# Substitutions in a minibinder against D-aminoacyl-tRNA deacylase

The starting design is a 91-residue minibinder that lays its first strand alongside a strand near the C-terminus of its target, the D-aminoacyl-tRNA deacylase of a Gammaproteobacteria bacterium. All structures and binding effects described here are computational predictions, with no experimental measurements behind them.

Target sequence: MNLLAQRVLSSSLYIEKKKIASIGRGILALVGIEKSDISFDCELIADKLLNYRIFPDDKGRMENSVLDIKGDVLLVPEVTLAMSTRKGTRPSFSEAANPDLGKNLFDELSNKIREIHDKLEVGIFGADMEINLINDGPVTFLFKSTDSKKNLDSGFN

Starting design: SKRRRTREELEREGFEEADRVAEELVEEVAEPGARVLTELSLLLVPDGARVRVIVEVREPDGTIKRIRFTLTLPADGSPATVKIESIEEER

Folding the sequences together gives this model.
């Protein structure tokens, strides 16, 4: 499971030119879901996103999380964020989850975040979405939660 | 002559190169059934990009392995360099 997080002053999400979500100061997070992802990945990613210290304190040090500042989160599903392998094979879609798994885990991730943080706006899985943002920084982070079994399969048997 | 990387290329290639190094480290250290959490933070600097990476490997037996490294991607088109900052294990 891949989550690309960016610190924003604001962000808005459009489908067919209609604004469906809008946030102020907080995090825009794009998430890609892979075949090997499980419910535990949602737990790890939600915890990291909400507790990651990317907001300055009163001394300008990166000491505050989005929870600490009561900031907004816009969580957007992005199928193309699923990283493909590069080492001699290029199955560009081999790592992406099928649509049913992708939607189910996106909804689970959204629910896990919402259990902790009520300032959550979400995109629509499978929709063509336009995202506008005002960058706050730049401050950009990538979180990956994966199963190691894939790496050992190539060297194990 | 080498072509300089744009800001967008530095961000994209910085994350891609750092992720590749992280995946190679996982292949070397992770046992079957481990869960891997990788954190990558990218900072644009005047002469390129610097990516700080934490690879956390959670083994099925409860062992936690942490590898911290920094990848530097030069703006001048030179190859990335990697510095291992620490390797830690808790049992």
């Amino acid at each position: 499971m891949n989550l690309l997080a960016q610190r924003v002053l604001s962000s808005s999400l459009y489908i067919e030119k209609k604004k469906i979500a809008s946030i102020g100061r907080g995090i825009l997070a794009l998430v890609g879901i892979e075949k090997s992802d499980i419910s535990f990945d949602c737990e790890l990613i939600a915890d990291k996103l909400l507790n990651y210290r990317i907001f300055p304190d009163d001394k300008g040090r990166m000491e505050n999380s989005v929870l600490d500042i009561k900031g907004d989160v816009l969580l957007v599903p992005e199928v193309t964020l699923a990283m493909s392998t590069r080492k001699g094979t290029r199955p560009s879609f081999s790592e992406a989850a099928n649509p049913d798994l992708g939607k189910n885990l996106f909804d689970e991730l959204s629910n896990k975040i919402r259990e902790i943080h009520d300032k959550l706006e979400v995109g629509i899985f499978g929709a063509d979405m336009e995202i506008n943002l005002i960058n706050d920084g730049p401050v950009t982070f990538l979180f990956k939660s994966t199963d190691s079994k894939k790496n050992l399969d190539s060297g194990f048997n | 002559s080498k072509r300089r990387r744009t800001r967008e290329e530095l961000e994209r290639e910085g994350f891609e190169e750092a992720d590749r190094v992280a995946e190679e480290l996982v292949e070397e250290v992770a046992e079957p059934g481990a869960r891997v959490l990788t954190e990558l933070s990218l900072l644009l600097v005047p002469d390129g990009a610097r990516v700080r990476v934490i690879v956390e490997v959670r083994e099925p037996d409860g062992t936690i392995k942490r590898i911290r490294f920094t990848l530097t991607l030069p703006a001048d088109g030179s190859p990335a360099t990697v510095k291992i900052e620490s390797i830690e294990e808790e049992r």

Binder residues Val36, Thr38, Leu40 and Leu42 form backbone hydrogen bonds with target Thr146, Lys144, Leu142 and Thr140, respectively. Along the same binder strand, Arg35 makes salt bridges with target Asp41 and Asp147, and Glu39 with target Lys48. The binder's first helix sets Phe15 against a largely hydrophobic patch, while its Asp19 and Glu23 pair with target Lys144.

## R58F

Arg58, on the binder's second strand, only grazes target Leu44. With phenylalanine in its place, the design comes out about level with the starting design in the prediction, and the substitution is not kept.

The ring packs against Leu44, and binder Glu56 gains a salt bridge to target Lys48. Meanwhile, the binder's helix loses contact with target Leu4 and Lys87, so gains and losses may cancel.

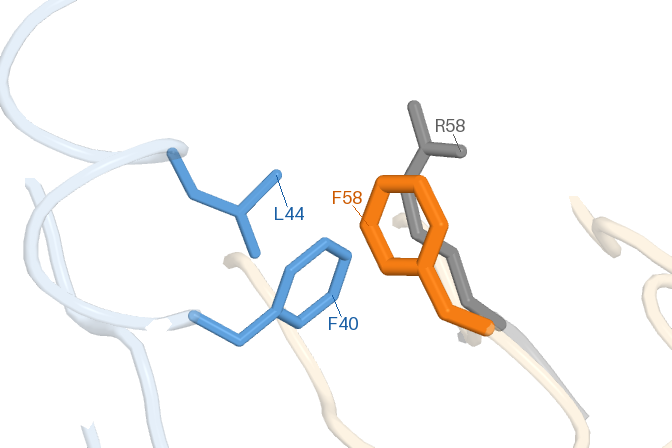
R58F is shown with the old side chain in gray, the new one in orange, and target Phe40 and Leu44 in blue. In every panel, a dashed line is a polar contact in that particular model; the text goes by what most predictions agree on, which may be fewer bonds.

## L40M/T63V

Binder Leu40 pairs with the backbone of target Leu142 and also packs against that residue. Thr63, on the binder's third strand, has no lasting contact with the target. This design comes out ahead in the prediction and becomes the best design so far.

Met40 keeps the leucine's contacts, Val63 stays off the interface, and binder Arg35 gains a hydrogen bond to the backbone of target Ser36. Flexible methionine may fit Leu142 more comfortably, and valine generally suits strands, but the contacts do not settle which substitution matters.

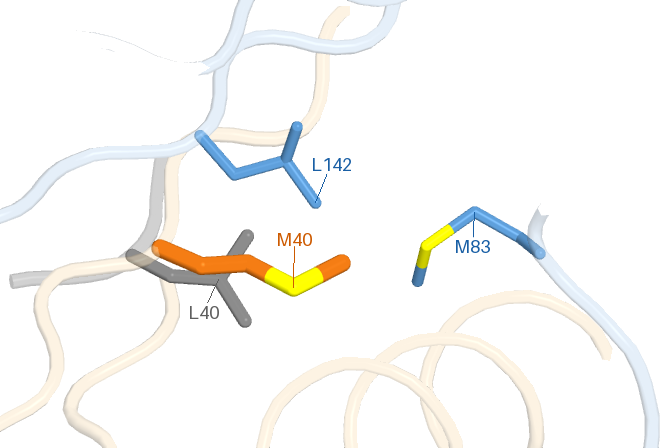
L40M is shown beside target Met83 and Leu142.

## A30Y/A34S

Both alanines lie in the binder loop leading into the first strand, where the backbone of Ala30 hydrogen-bonds to target Lys150 and that of Ala34 to target Ser148. The prediction puts this design far behind the best design so far, and both alanines stay.

No reliable bound arrangement emerges, so there are no new contacts to interpret. One or both larger side chains may disturb the shape of the loop.

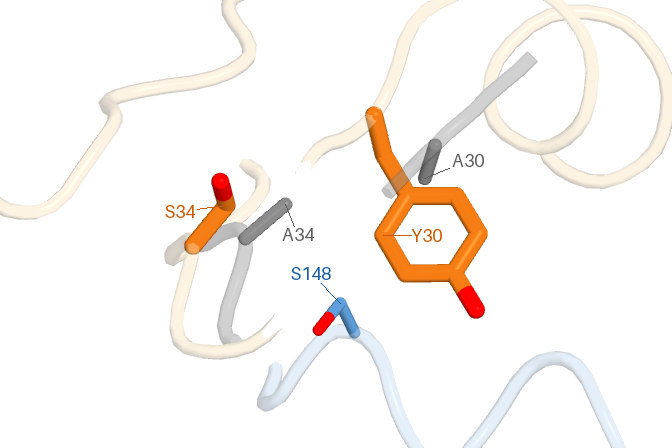
A30Y/A34S is shown with target Ser148.

## T38S

Binder Thr38 sits midway along the paired strand, bonded backbone to backbone with target Lys144. Serine makes little difference to the prediction and is not adopted.

The backbone bond persists, which suggests that threonine's methyl group contributes little here.

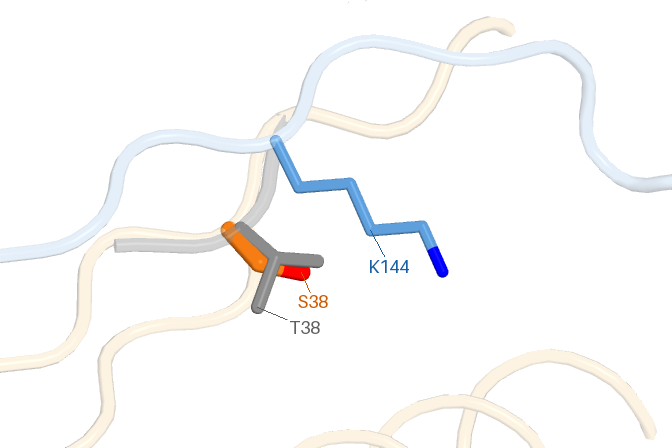
T38S is shown next to target Lys144.

## F15M/A30G

Phe15, on the binder's helix, rests against target Leu4, Thr140, Phe141 and Leu142, and binder Ala30 has its backbone bond to target Lys150. The design comes out behind in the prediction and is set aside.

Met15 reaches only Phe141 and Leu142, and Gly30 has no steady contact with the target. A broad ring probably covers this patch better than a slender chain, and glycine may loosen the loop. Either effect could account for the result.

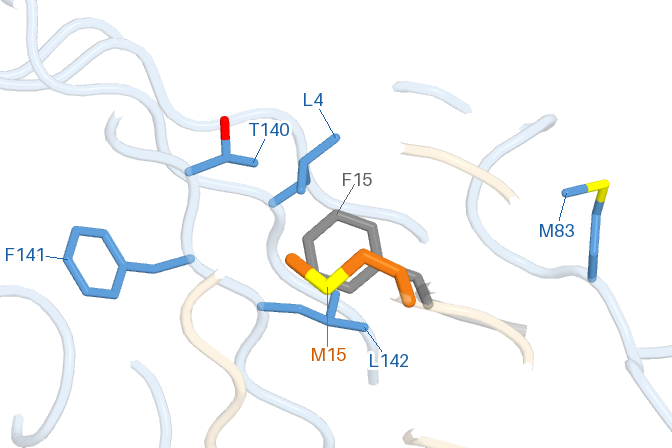
F15M is shown among target Leu4, Met83, Thr140, Phe141 and Leu142.

## E16S/E27F

Both glutamates belong to the binder's helix. Glu16 brushes target Met83 and Ser84, while the backbone of Glu27 hydrogen-bonds to target Lys150. In the prediction this pair falls far behind, and neither substitution is carried forward.

The binder can no longer be placed on the target with confidence. The modest original contacts do not explain so large an effect, though serine may weaken the helix, or phenylalanine may sit poorly where a charged residue was.

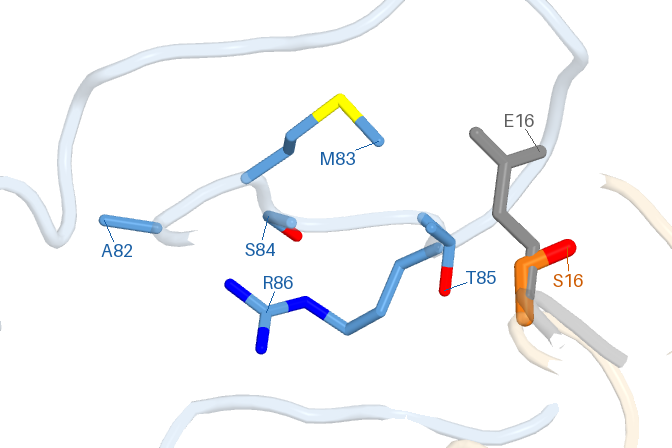
E16S is shown near target Ala82, Met83, Ser84, Thr85 and Arg86.

## V36S

Binder Val36 pairs with the backbone of target Thr146 and leans on target Ser148. The serine design finishes roughly even with the best design so far, which stays as it is.

Ser36 holds the backbone bond but gives up the packing. Elsewhere, binder Ala34 gains a further backbone hydrogen bond to Ser148 and binder Glu39 meets target Tyr52, perhaps offsetting a small loss.

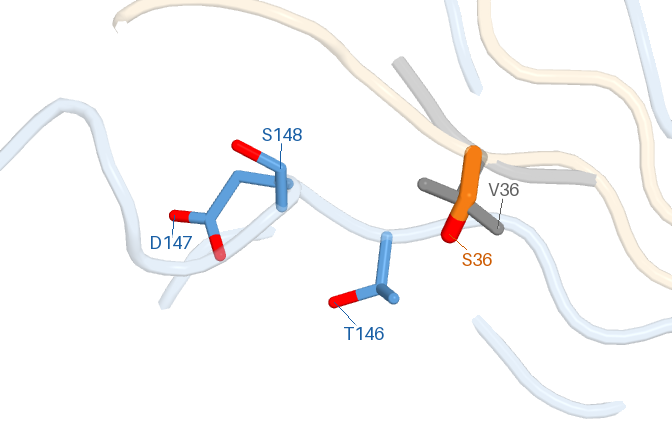
V36S is shown with target Thr146, Asp147 and Ser148.

## V36Y

The same binder valine, with its backbone bond to target Thr146 and its contact with target Ser148, now becomes tyrosine. The prediction places this design ahead, so V36Y joins L40M/T63V in the best design so far.

Tyr36 keeps the strand pairing and lies across target Thr146, Asp147 and Ser148. Binder Ala34 again gains its extra bond to Ser148. Since that bond also appears with serine, the ring's wider coverage of the end of the target strand is the likelier source of the gain.

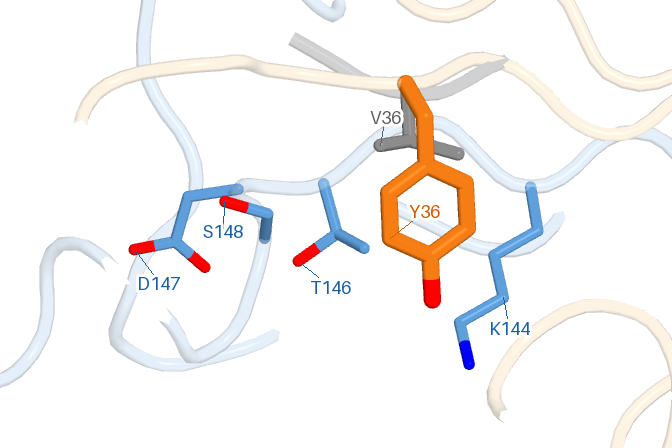
V36Y is shown with target Lys144, Thr146, Asp147 and Ser148.

## T38G/R58F

Binder Thr38 meets target Lys144 through its backbone, and binder Arg58 lightly touches target Phe40 and Leu44. Replacing both leaves the prediction about where it was, and neither substitution is kept.

Gly38 preserves the backbone bond, and Phe58 settles against Leu44. R58F alone was also neutral, so position 38 appears to need little from its side chain.

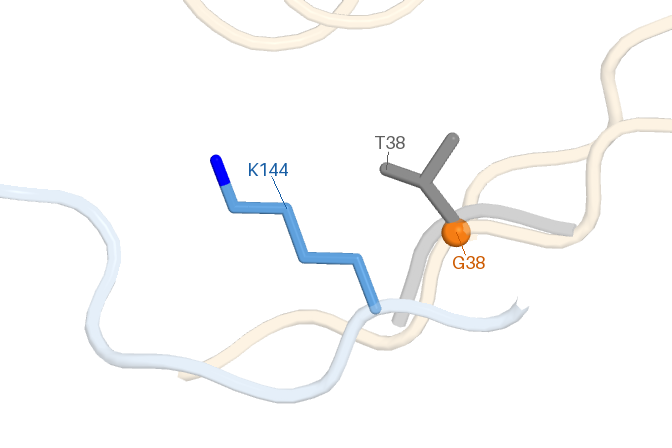
T38G is shown beside target Lys144.

## T38I

Isoleucine replaces binder Thr38, whose only target contact is the backbone bond to Lys144. This design comes out behind in the prediction, so threonine remains.

Ile38 keeps the bond and adds packing against Lys144, while binder Phe15 loses touch with target Leu4. An added contact need not help: the extra bulk may crowd the lysine or nudge the binder's helix.

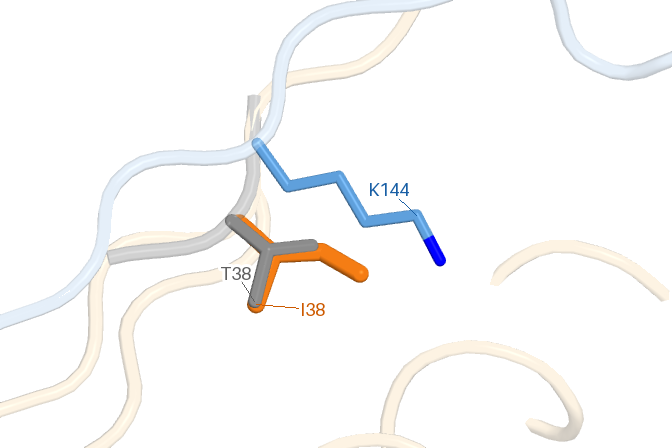
T38I is shown with target Lys144.

## P32V/T38F

Pro32, in the binder's loop, makes only glancing contact with target Lys150, and binder Thr38 pairs with the backbone of target Lys144. Together the substitutions land far behind in the prediction and are dropped.

Val32 skims target Ser148, and Phe38 presses on Lys144 while keeping the backbone bond. Binder Tyr36 gains a hydrogen bond to the backbone of target Asp147, but binder Glu27 loses its bond to Lys150. Crowding at position 38 would fit the serine, glycine and isoleucine results, although losing the rigid proline may also contribute.

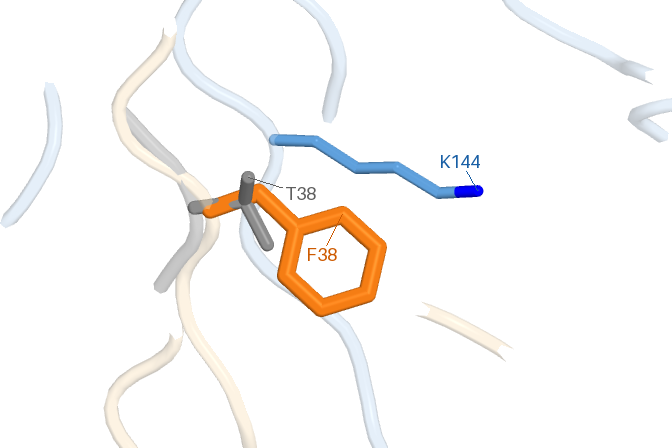
T38F is shown alongside target Lys144.

## L37I/E39M

On the binder's paired strand, Leu37 touches target Lys48 and Ser145, while Glu39 forms a salt bridge with Lys48 and rests on target Phe143. The design comes out ahead in the prediction, and both substitutions enter the best design so far.

Ile37 retains the leucine's contacts and also reaches target Leu44. Met39 trades the salt bridge for packing against Lys48 and stays on Phe143. Binder Arg58 now sits near the like charge of Lys48, and binder Phe15 loses target Leu4. Nonpolar packing against Leu44, Phe143 and the lysine's hydrocarbon stem plausibly outweighs these costs, though the share of each substitution is unknown.

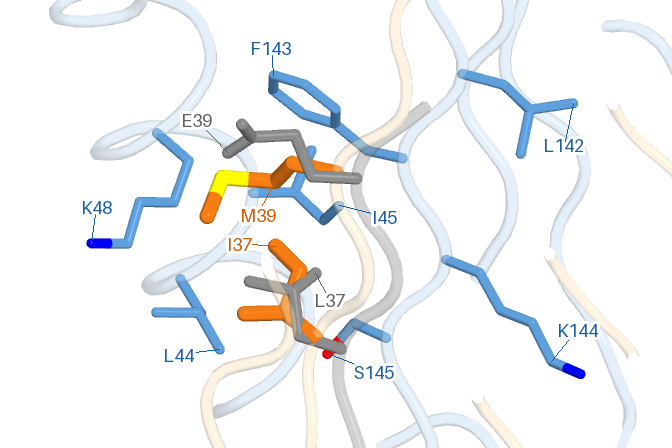
L37I/E39M is shown with target residues including Leu44, Lys48, Phe143 and Ser145.

## Y36W

Binder Tyr36 spans target Thr146, Asp147 and Ser148. With tryptophan there, the design falls behind in the prediction, and tyrosine is retained.

Trp36 maintains the backbone bond and the packing on Thr146 and Ser148 but misses Asp147. The shape of the ring seems to matter more than its size.

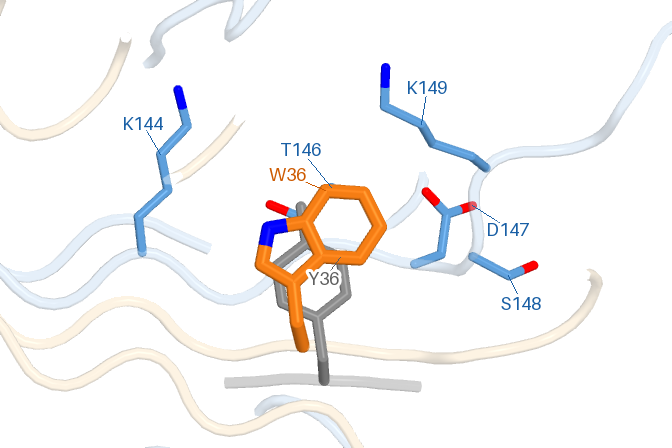
Y36W is shown with target Lys144, Thr146, Asp147, Ser148 and Lys149.

## R7W

Arg7, early in the binder's helix, just reaches target Pro138. Tryptophan comes out neither ahead nor behind in the prediction and is not taken forward.

Trp7 makes no persistent contact with the target, so this position probably lies too far toward the rim to matter much.

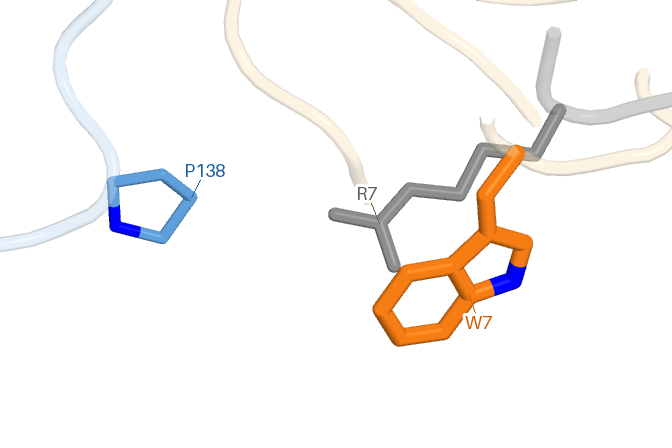
R7W is shown with target Pro138.

## I37L/M39N

Binder Ile37 lies against target Leu44, Lys48 and Ser145, and binder Met39 against target Lys48 and Phe143. Restoring leucine and introducing asparagine puts the design far behind in the prediction, and the best design so far stands.

Leu37 lacks the Ser145 contact. Asn39 still touches Phe143 and both packs on and hydrogen-bonds to target Tyr52, but it leaves Lys48. Binder Asp19 gains packing on target Lys144, and binder Arg58 is no longer close to Lys48. A short, neutral, polar residue offers Lys48 neither glutamate's charge nor methionine's packing, which may explain the drop, although the leucine could share the blame.

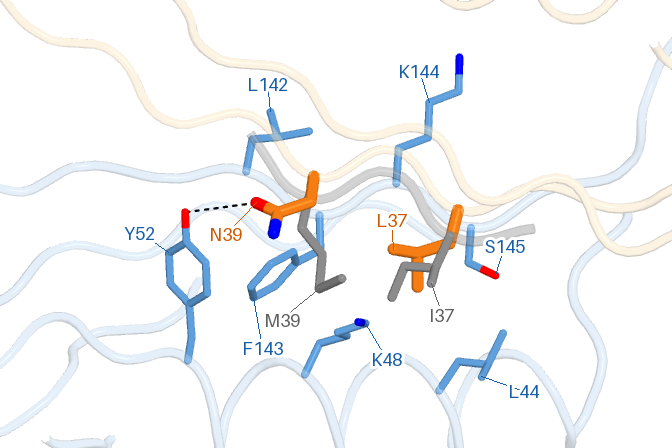
I37L/M39N is shown with target residues including Leu44, Lys48, Tyr52, Phe143 and Ser145.

## Y36V/M40L

These substitutions restore starting residues at binder Tyr36, which covers target Thr146 through Ser148, and binder Met40, which sits on target Leu142. The design comes out far behind in the prediction and is not kept.

The backbone bonds survive, but Val36 packs only on Ser148, while Leu40 makes the same contacts as methionine. Binder Arg58 loses its packing on target Phe40, binder Asp19 gains packing on target Lys144, and binder Arg35 bonds to the backbone of target Ser36. Loss of the ring probably contributes, given the result of V36Y alone, and the part played by position 40 remains uncertain.

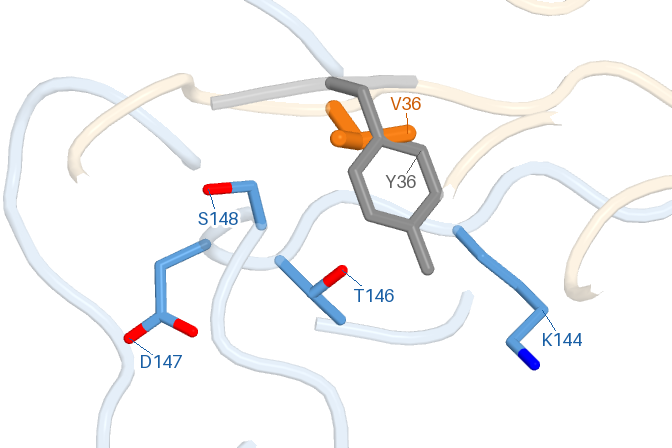
Y36V is shown with target Lys144, Thr146, Asp147 and Ser148.

## V36Y/L37I/E39M/L40M/T63V

The best design overall carries these five substitutions. It comes out far ahead of the starting design in the prediction, and its interface is modelled with confidence.

Final design: SKRRRTREELEREGFEEADRVAEELVEEVAEPGARYITMMSLLLVPDGARVRVIVEVREPDGVIKRIRFTLTLPADGSPATVKIESIEEER

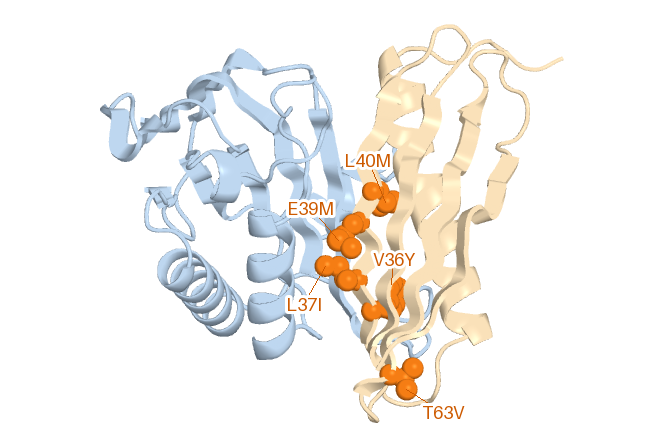
The whole final complex is shown with the target in pale blue, the binder in pale orange, and side chains that differ from the start as orange spheres.

## What this target wants from a binder

The predictions favor a binder strand that pairs with target Thr140 through Thr146, using the backbone at positions 36, 38, 40 and 42. At binder position 36 they prefer tyrosine, lying across target Thr146, Asp147 and Ser148, to valine, serine or tryptophan. At 37 and 39 they favor the nonpolar pair of isoleucine and methionine, facing target Leu44, Lys48 and Phe143. Methionine at 40, over target Leu142, belongs to the favored set but is never tested alone.

Around that strand, the favored design keeps aromatic Phe15 on target Thr140, Phe141 and Leu142. It also matches charges, with binder Asp19 and Glu23 at target Lys144, binder Arg35 at target Asp41, and binder Glu56 at target Lys48.

The predictions argue against bulky hydrophobic residues at binder position 38, where threonine, serine and glycine are tolerated. On the less direct evidence of paired substitutions, they also discourage a short polar residue at 39, loss of the ring at 15, replacement of the helix glutamates at 16 and 27, and changes to the loop from 30 to 34.